# Antibody Fv variants against a molybdopterin synthase sulfur carrier subunit

Target, the molybdopterin synthase sulfur carrier subunit from unclassified Candidatus Bathyarchaeota: MPKNETERKRMTEPGVDRTVSVRLVGVFKKAYGKDRVTVEMRGKEALRDAIKRLVQSSPDLGRLLIDPELGTPLPNAVILVNGKEINLLNGLNTTLMGGDEVVLIPVIHGG

Starting Fv: VH: QVQLVQSGAEVKKPGASVKVSCKAFGYTDDYFYIHWVRQAPGQGLEWVGWINPDNGNTNYAQKFQGRVTMTRDTSISTAYMELSRLRSDDTAVYYCARQDEFTPFLAIWGQGTMVTVSS VL: DIQMTQSPSSVSASVGDRVTIACRASESIKSYLNWYQQRPGKAPQLLIYAASDLRSGVPSRFSGSGSGTDFTLTINSLQPEDFATYYCQQANYNTSTFGGGTKLEIK

Computed backbone of the complex, before any changes:
């Protein structure tokens, strides 16, 4: 149990107190200019918030990652959180914890 | 395919308020924003603001702060823009337009609602 | 608020001409610049997003360029259906500002 109210209040207050790593593969890596991005997370922010922050920082990545007709990254990327595809989690609403690794893998279209 | 259908034309006197609706058809439960953009006769486009229908958050252009209120009714997939203390230079066509969460552009527009403010 | 200055305000041109329209932002907007076409009595339609990316279905005679503060829309070999008003828009996920518009008229 927390020893006092001050420690509890400090531990529950909003702020940048956790980070996640986003690994970029293939054309996403090329567009961004490096293979890993540290994303600072606050409060109850989820995977969608990390992706939104990422594309806000890089229009070149956003152009490749986001399908302009559907308005989502899902057609263009396989998205893993700690090695697991997000369709096995809560999709774009998946909660991210400090130290989590997100991997964005470009979808390769056949034919 | 998503369509936005707006309420009909309004004629108002100076000092009154007007509330325009924008109903969405054919959309999924994806995250998105509804923007409002107006155009006075013979003039250019002027951004009014946006609402996030999911959580009700809004952002208004500085020019409209204190006079505009954007709301929504999620049960009928409808966004609203209310403009108060109308004056003659508020006469314009008011458009709603959709921005998907991850794309910074307005691909889908309503048909527009003419609001005329005259004595 | 970011100011968007668009020039010229109008231009007369003939079918087959090349037209260039300029848009300048009061501060850097990276590549968050869109172009819209509006025909009389109609809602605007998106042509170009992210400064240079054509929306699906837009003819290749339209092109966009620029980043930072200075942007251009170019229409090569004008067609009759291109006579309309064109607007640039800054959109950075938070706020939006339109340019004043450029009316493209048939000579």
């Amino acid at each position: 149990m927390p020893k006092n109210e001050t420690e509890r209040k400090r531990m529950t207050e909003p702020g940048v107190d956790r980070t996640v790593s986003v690994r970029l593969v293939g054309v996403f890596k090329k567009a961004y200019g490096k293979d890993r991005v540290t994303v600072e997370m606050r409060g109850k922010e989820a995977l969608r918030d990390a992706i939104k922050r990422l594309v806000q920082s890089s229009p070149d990545l956003g152009r490749l990652l986001i399908d302009p007709e559907l308005g989502t990254p899902l057609p263009n990327a396989v998205i893993l959180v700690n090695g697991k595809e997000i369709n096995l989690l809560n999709g774009l609403n998946t909660t991210l914890m400090g130290g989590d690794e997100v991997v964005l893998i470009p979808v390769i279209h056949g034919g | 395919q998503v369509q936005l259908v707006q309420s009909g034309a309004e004629v108002k006197k100076p000092g009154a308020s007007v509330k325009v609706s924008c109903k969405a058809f054919g959309y999924t439960d994806d995250y998105f924003y509804i923007h409002w953009v107006r155009q006075a006769p013979g003039q250019g486009l002027e951004w009014v603001g946006w609402i996030n229908p999911d959580n009700g958050n809004t952002n208004y252009a500085q020019k409209f702060q204190g006079r505009v209120t954007m709301t929504r009714d999620t049960s009928i997939s409808t966004a609203y823009m209310e403009l108060s203390r109308l004056r003659s230079d508020d006469t314009a066509v008011y458009y709603c337009a959709r921005q998907d969460e991850f794309t910074p552009f307005l691909a889908i527009w309503g048909q527009g609602t003419m609001v005329t403010v005259s004595s | 608020d970011i100011q968007m200055t668009q020039s010229p305000s109008s231009v007369s041109a003939s079918v087959g001409d090349r037209v260039t329209i300029a848009c300048r932002a009061s501060e850097s907007i990276k590549s968050y610049l869109n172009w819209y076409q509006q025909r009389p009595g109609k809602a605007p339609q998106l042509l170009i997003y992210a400064a240079s990316d054509l929306r699906s279905g837009v003819p290749s005679r339209f092109s966009g360029s620029g980043s930072g503060t200075d942007f251009t829309l170019t229409i090569n070999s004008l067609q009759p259906e291109d006579f309309a008003t064109y607007y640039c828009q800054q959109a950075n996920y938070n706020t939006s500002t339109f340019g004043g518009g450029t009316k493209l008229e048939i000579k």

The site spans helical residues from R48 to R63 and the loop from I66 to T72, along with P73, L92 and N93. Target residues carry no prefix. Binder residues carry H: or L: for the heavy or light chain and are numbered sequentially along each. All structures are predicted, and binding outcomes are computed from them rather than measured. Each design is built on and compared with the template, the best design so far.

## CDR-H3 and the neighboring light-chain loops

H:E101Q + H:F105E is predicted to give a far poorer binder than the starting template. In the template's CDR-H3, H:E101 forms a salt bridge with R48 and H:F105 grazes P68. The variant cannot be placed reliably on the target. Losing the charge pair and adding an acid near E69 are both plausible causes.

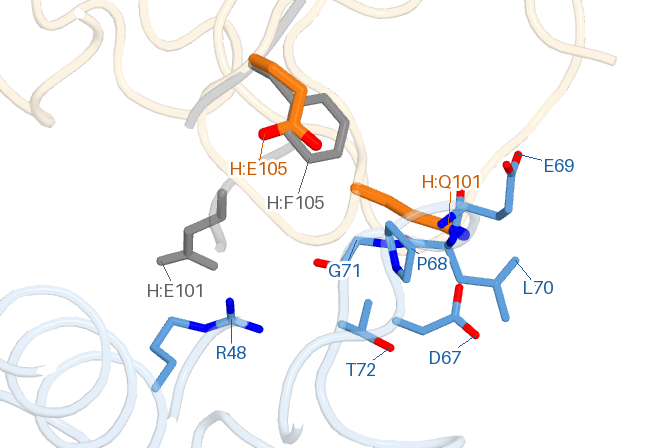
H:E101Q + H:F105E overlaid on the template's pose near R48, P68 and E69, with old side chains gray, new ones orange and target residues blue. Here and below, any dashes link polar atoms that lie close in one sampled model; the text counts only contacts that most of the models share.

The L:A50E variant appears, in the prediction, to bind far less strongly than the template. L:A50 in CDR-L2 has no stable contact, and the variant's pose is uncertain. The glutamate may be poorly tolerated near L:D53, an acid already paired with R63.

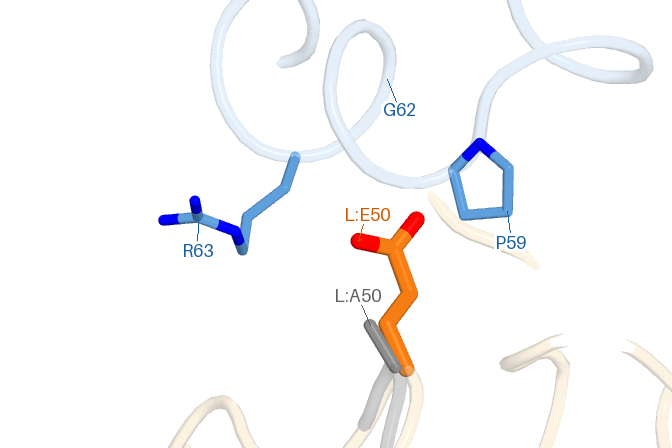
L:A50E overlaid on the template's pose near P59, G62 and R63.

H:F102S + L:S56G is computed to be highly unfavorable for binding. H:F102 in CDR-H3 nests among R48, I51, K52, I66, G71, P73 and L92, whereas L:S56 in CDR-L2 only brushes E69. No dependable pose emerges. Removing the ring from its largely nonpolar pocket is the likelier cause, although the substitutions are not tested separately.

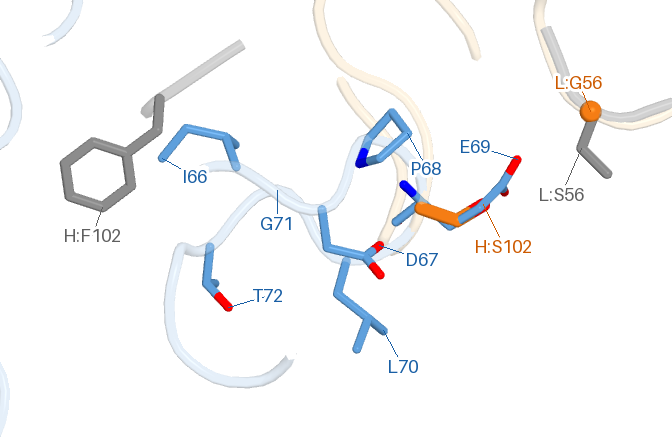
H:F102S + L:S56G overlaid on the template's pose beside target residues I66 to T72.

Against the template, H:D100N + H:A107L wins on predicted affinity and is carried forward. In CDR-H3, H:N100 keeps the aspartate's contact with G71 and adds a hydrogen bond to its backbone, while H:L107 reaches E69, which alanine does not. Elsewhere, H:T103 meets I66, L:A50 meets R63 and L:R55 forms a salt bridge with E69, though H:F102 and L:Y32 give up some contacts. Less negative charge and more nonpolar surface may together suit this acidic target loop.

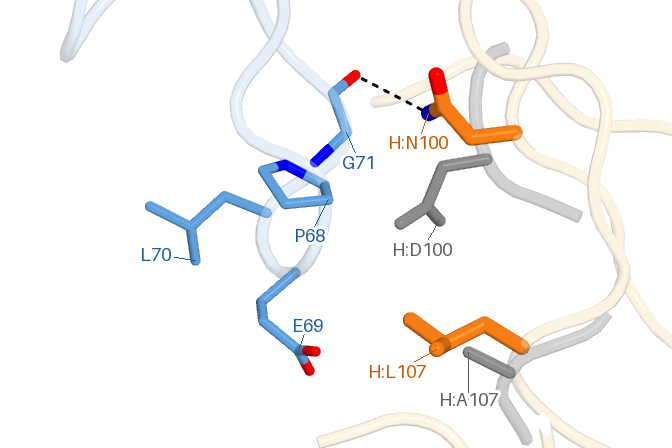
H:D100N + H:A107L beside P68, E69, L70 and G71.

With the new template as the baseline, H:E101K + L:S31N sharply lowers predicted affinity. Lysine puts a positive charge where H:E101 pairs with R48, and asparagine replaces a CDR-L1 serine resting on P59. The variant's contacts cannot be assigned with confidence. Both designs that replace H:E101 fare badly, which suggests that the salt bridge matters, but each has a second substitution.

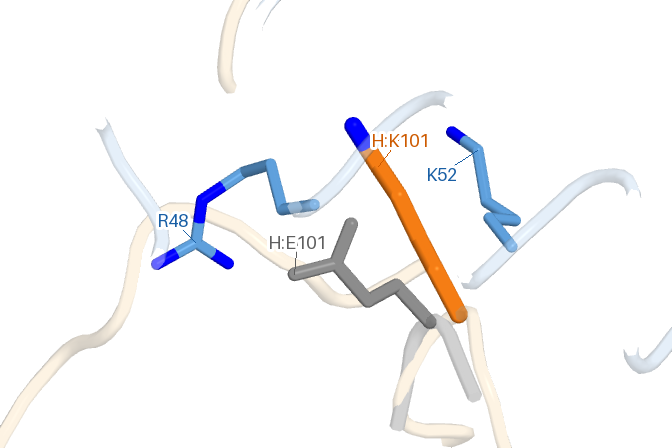
H:E101K overlaid on the template's pose near R48 and K52.

H:F102L + H:L107D is expected to make a much poorer binder than the template, and its placement is unresolved. Leucine is nonpolar but may fill the H:F102 pocket less well than the broad ring does. Aspartate meanwhile brings a like charge to where H:L107 touches E69, so either change could contribute.

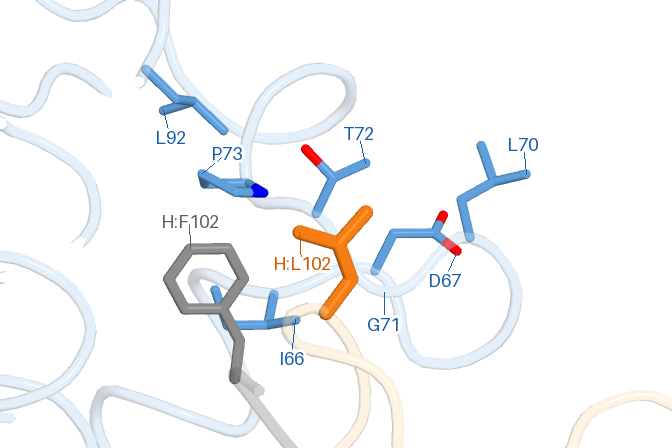
H:F102L overlaid on the template's pose near I66, T72, P73 and L92.

## Contacts along K52 to P59

The L:Y93N variant is modelled as binding less strongly than the template. L:Y93 in CDR-L3 lies against V55 and Q56; asparagine hydrogen-bonds to Q56 but leaves V55. The contacts of L:K30 with P59 and L:A50 with R63 also disappear. New hydrogen bonds elsewhere, from H:Y31 to target N93 and from L:Y32 to the V55 backbone, apparently do not make up for the ring.

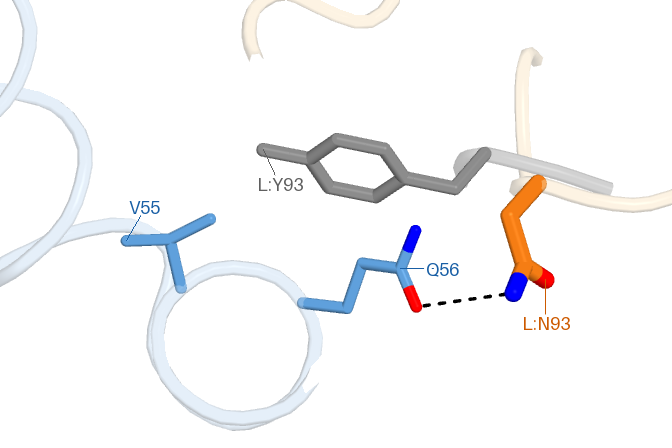
L:Y93N beside V55 and Q56.

H:Y33G + L:K30I is unfavorable for predicted binding. Glycine removes the CDR-H1 hydrogen bond to K52, and isoleucine in CDR-L1 stays against P59 but lacks the lysine's hydrogen bond to the S57 backbone. L:A50 also parts from R63. These losses seem to outweigh the contacts that H:F102 and L:Y32 regain.

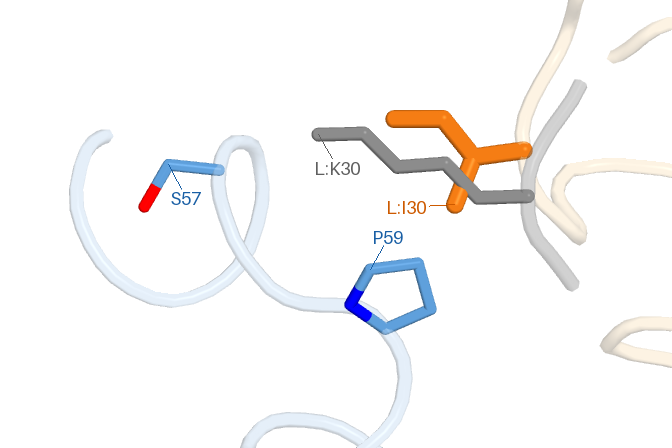
L:K30I beside S57 and P59.

## CDR-L2 and the surface from R63 to E69

L:Y49F + L:S56T roughly ties with the template on computed affinity and is not retained. At framework position L:49, phenylalanine meets P68 as tyrosine does, suggesting that the hydroxyl adds little. L:T56 sits more firmly against E69 than serine, without evident benefit.

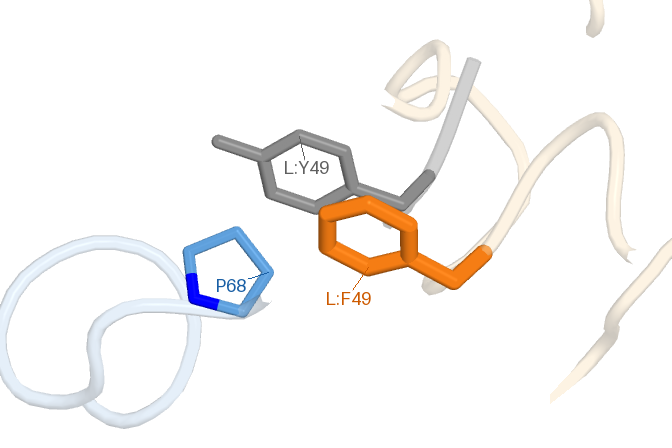
L:Y49F beside P68.

Relative to the template, L:D53G raises predicted affinity, and this design becomes the template. The CDR-L2 salt bridge to R63 is lost, and glycine hardly reaches the arginine, but L:Y49 now lies against it. An exposed salt bridge can be worth little after the cost of shedding water, so contact with the ring may serve R63 better.

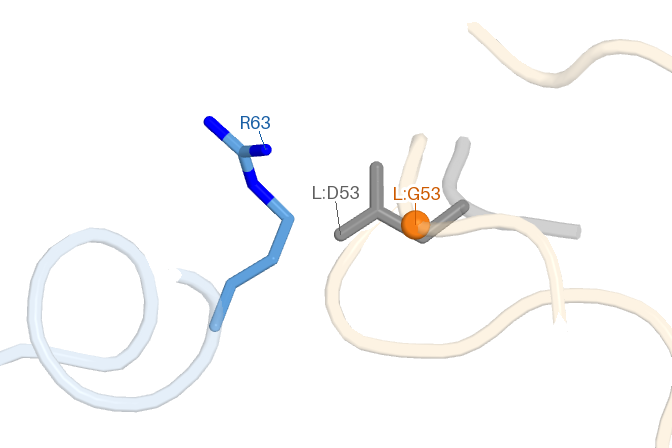
L:D53G beside R63.

L:A50E, on this background, is predicted to be on par with the template and is not kept. Glutamate maintains the R63 contact and adds a backbone hydrogen bond to it, while contacts with T72, S57 and V55 lapse elsewhere. The contrast with its earlier large penalty fits repulsion from the now absent L:D53, although the two templates also differ in CDR-H3.

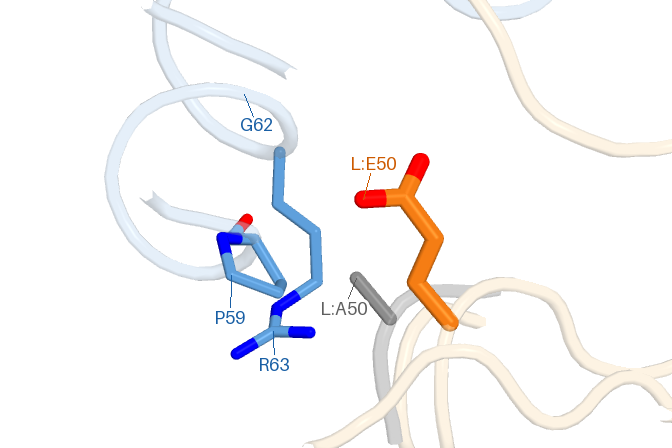
L:A50E beside P59, G62 and R63.

## The flanks of CDR-H3 and the light-chain rim

The H:L107D variant is expected to bind less strongly than the template. Leucine's contact with E69 gives way to a faint one with P68, plausibly because the two carboxylates repel. The penalty is smaller than for H:F102L + H:L107D, which suggests that H:F102L has its own cost, though the templates differ.

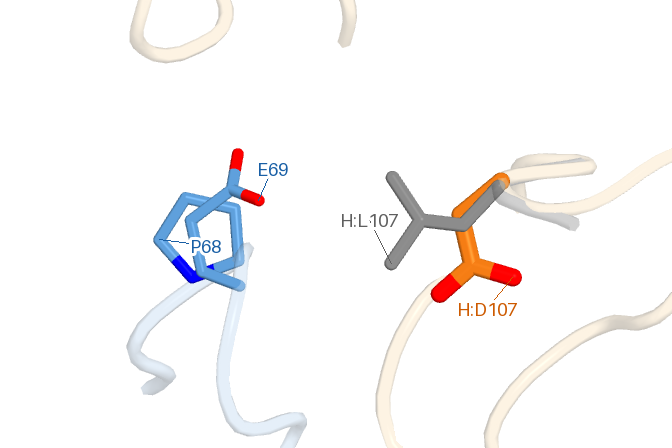
H:L107D beside P68 and E69.

H:N100D + H:L107A, which restores both starting residues, is computed to be unfavorable. Aspartate only skims G71, and alanine loses the E69 contact. H:E101 gains a contact with K52, but the asparagine and leucine pair remains preferred with L:G53 present.

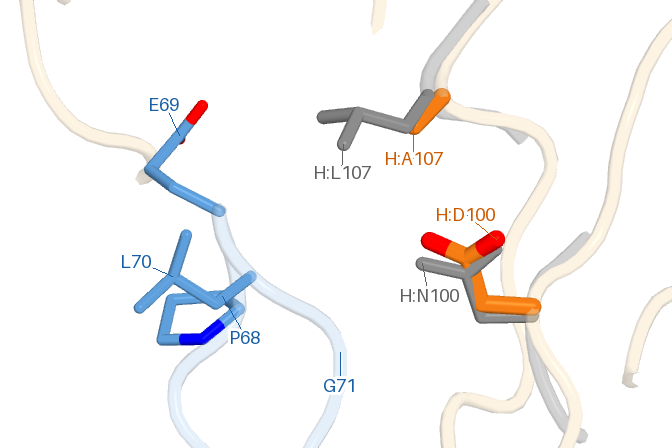
H:N100D + H:L107A beside P68, E69, L70 and G71.

Against the template, L:Y93V loses on predicted affinity. Valine touches Q56 but not V55, and a new backbone hydrogen bond between L:A50 and R63 does not compensate. Since a polar and a nonpolar replacement both fall short, the reach of the tyrosine is probably what counts.

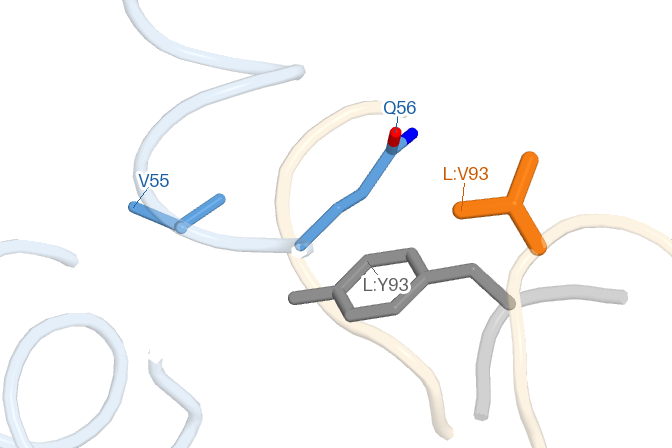
L:Y93V beside V55 and Q56.

With the template as the baseline, H:P53I + H:T103L raises modelled affinity, and both substitutions are carried forward. H:L103 in CDR-H3 keeps threonine's contact with I66 and extends to G62, while position H:53 in CDR-H2 makes no lasting contact before or after. L:K30 loses its hydrogen bond to S57, and L:Y93 leaves V55. Broader nonpolar packing by leucine is a plausible explanation, but an indirect effect of H:P53I cannot be excluded.

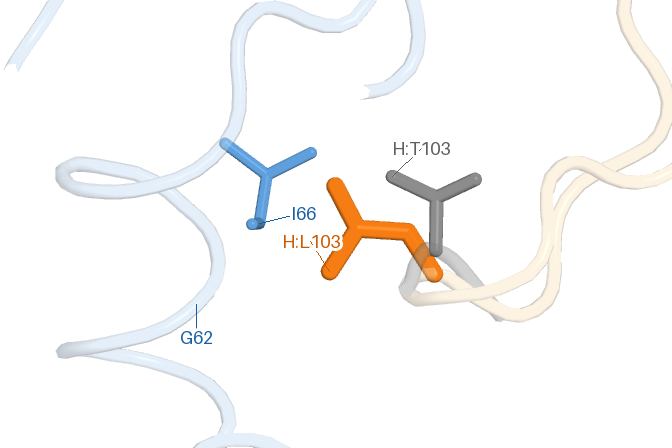
H:T103L beside G62 and I66.

L:S31Y + L:Y49H is predicted to give a far poorer binder than this template. L:Y31 meets P59 as serine does, but neighboring L:Y32 loses its hold on that proline, perhaps through crowding. L:H49 keeps the tyrosine's contact with R63 but not with P68. Poorer packing at both prolines may contribute, though these changes do not clearly account for so large a drop.

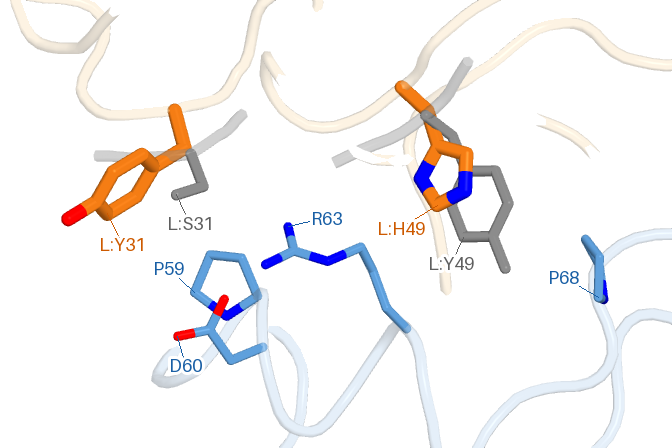
L:S31Y + L:Y49H beside P59, D60, R63 and P68.

## The whole interface

The best design overall carries H:P53I + H:D100N + H:T103L + H:A107L + L:D53G and is predicted to bind far better than the start, in a confidently modelled pose.

Final Fv: VH: QVQLVQSGAEVKKPGASVKVSCKAFGYTDDYFYIHWVRQAPGQGLEWVGWINIDNGNTNYAQKFQGRVTMTRDTSISTAYMELSRLRSDDTAVYYCARQNEFLPFLLIWGQGTMVTVSS VL: DIQMTQSPSSVSASVGDRVTIACRASESIKSYLNWYQQRPGKAPQLLIYAASGLRSGVPSRFSGSGSGTDFTLTINSLQPEDFATYYCQQANYNTSTFGGGTKLEIK

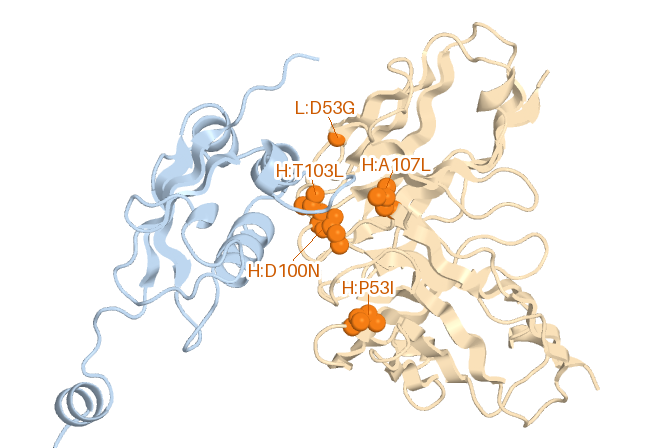
The final complex, with the target pale blue, the binder pale orange and side chains that differ from the start as orange spheres.

The predictions favor an interface centered on CDR-H3, with phenylalanine at H:102 filling the pocket around I51, I66 and P73, and an acid at H:101 facing R48. Around these, they favor neutral asparagine at H:100 against G71, leucine at H:103 over G62 and I66, and leucine at H:107 beside E69, whose charge is met by L:R55. Most of these preferences rest on paired substitutions.

On the light chain, the predictions favor tyrosine at L:93 against Q56, tyrosine or phenylalanine at L:49 against P68, and glycine over aspartate at L:53. A small residue at L:31 beside P59 appears the safer choice. They disfavor shrinking H:F102 or L:Y93, removing or reversing the charge of H:E101, and replacing H:Y33 and L:K30 together with residues whose side chains cannot hydrogen-bond. They also argue against acids facing the E69 loop, and against acids at both L:50 and L:53 at once.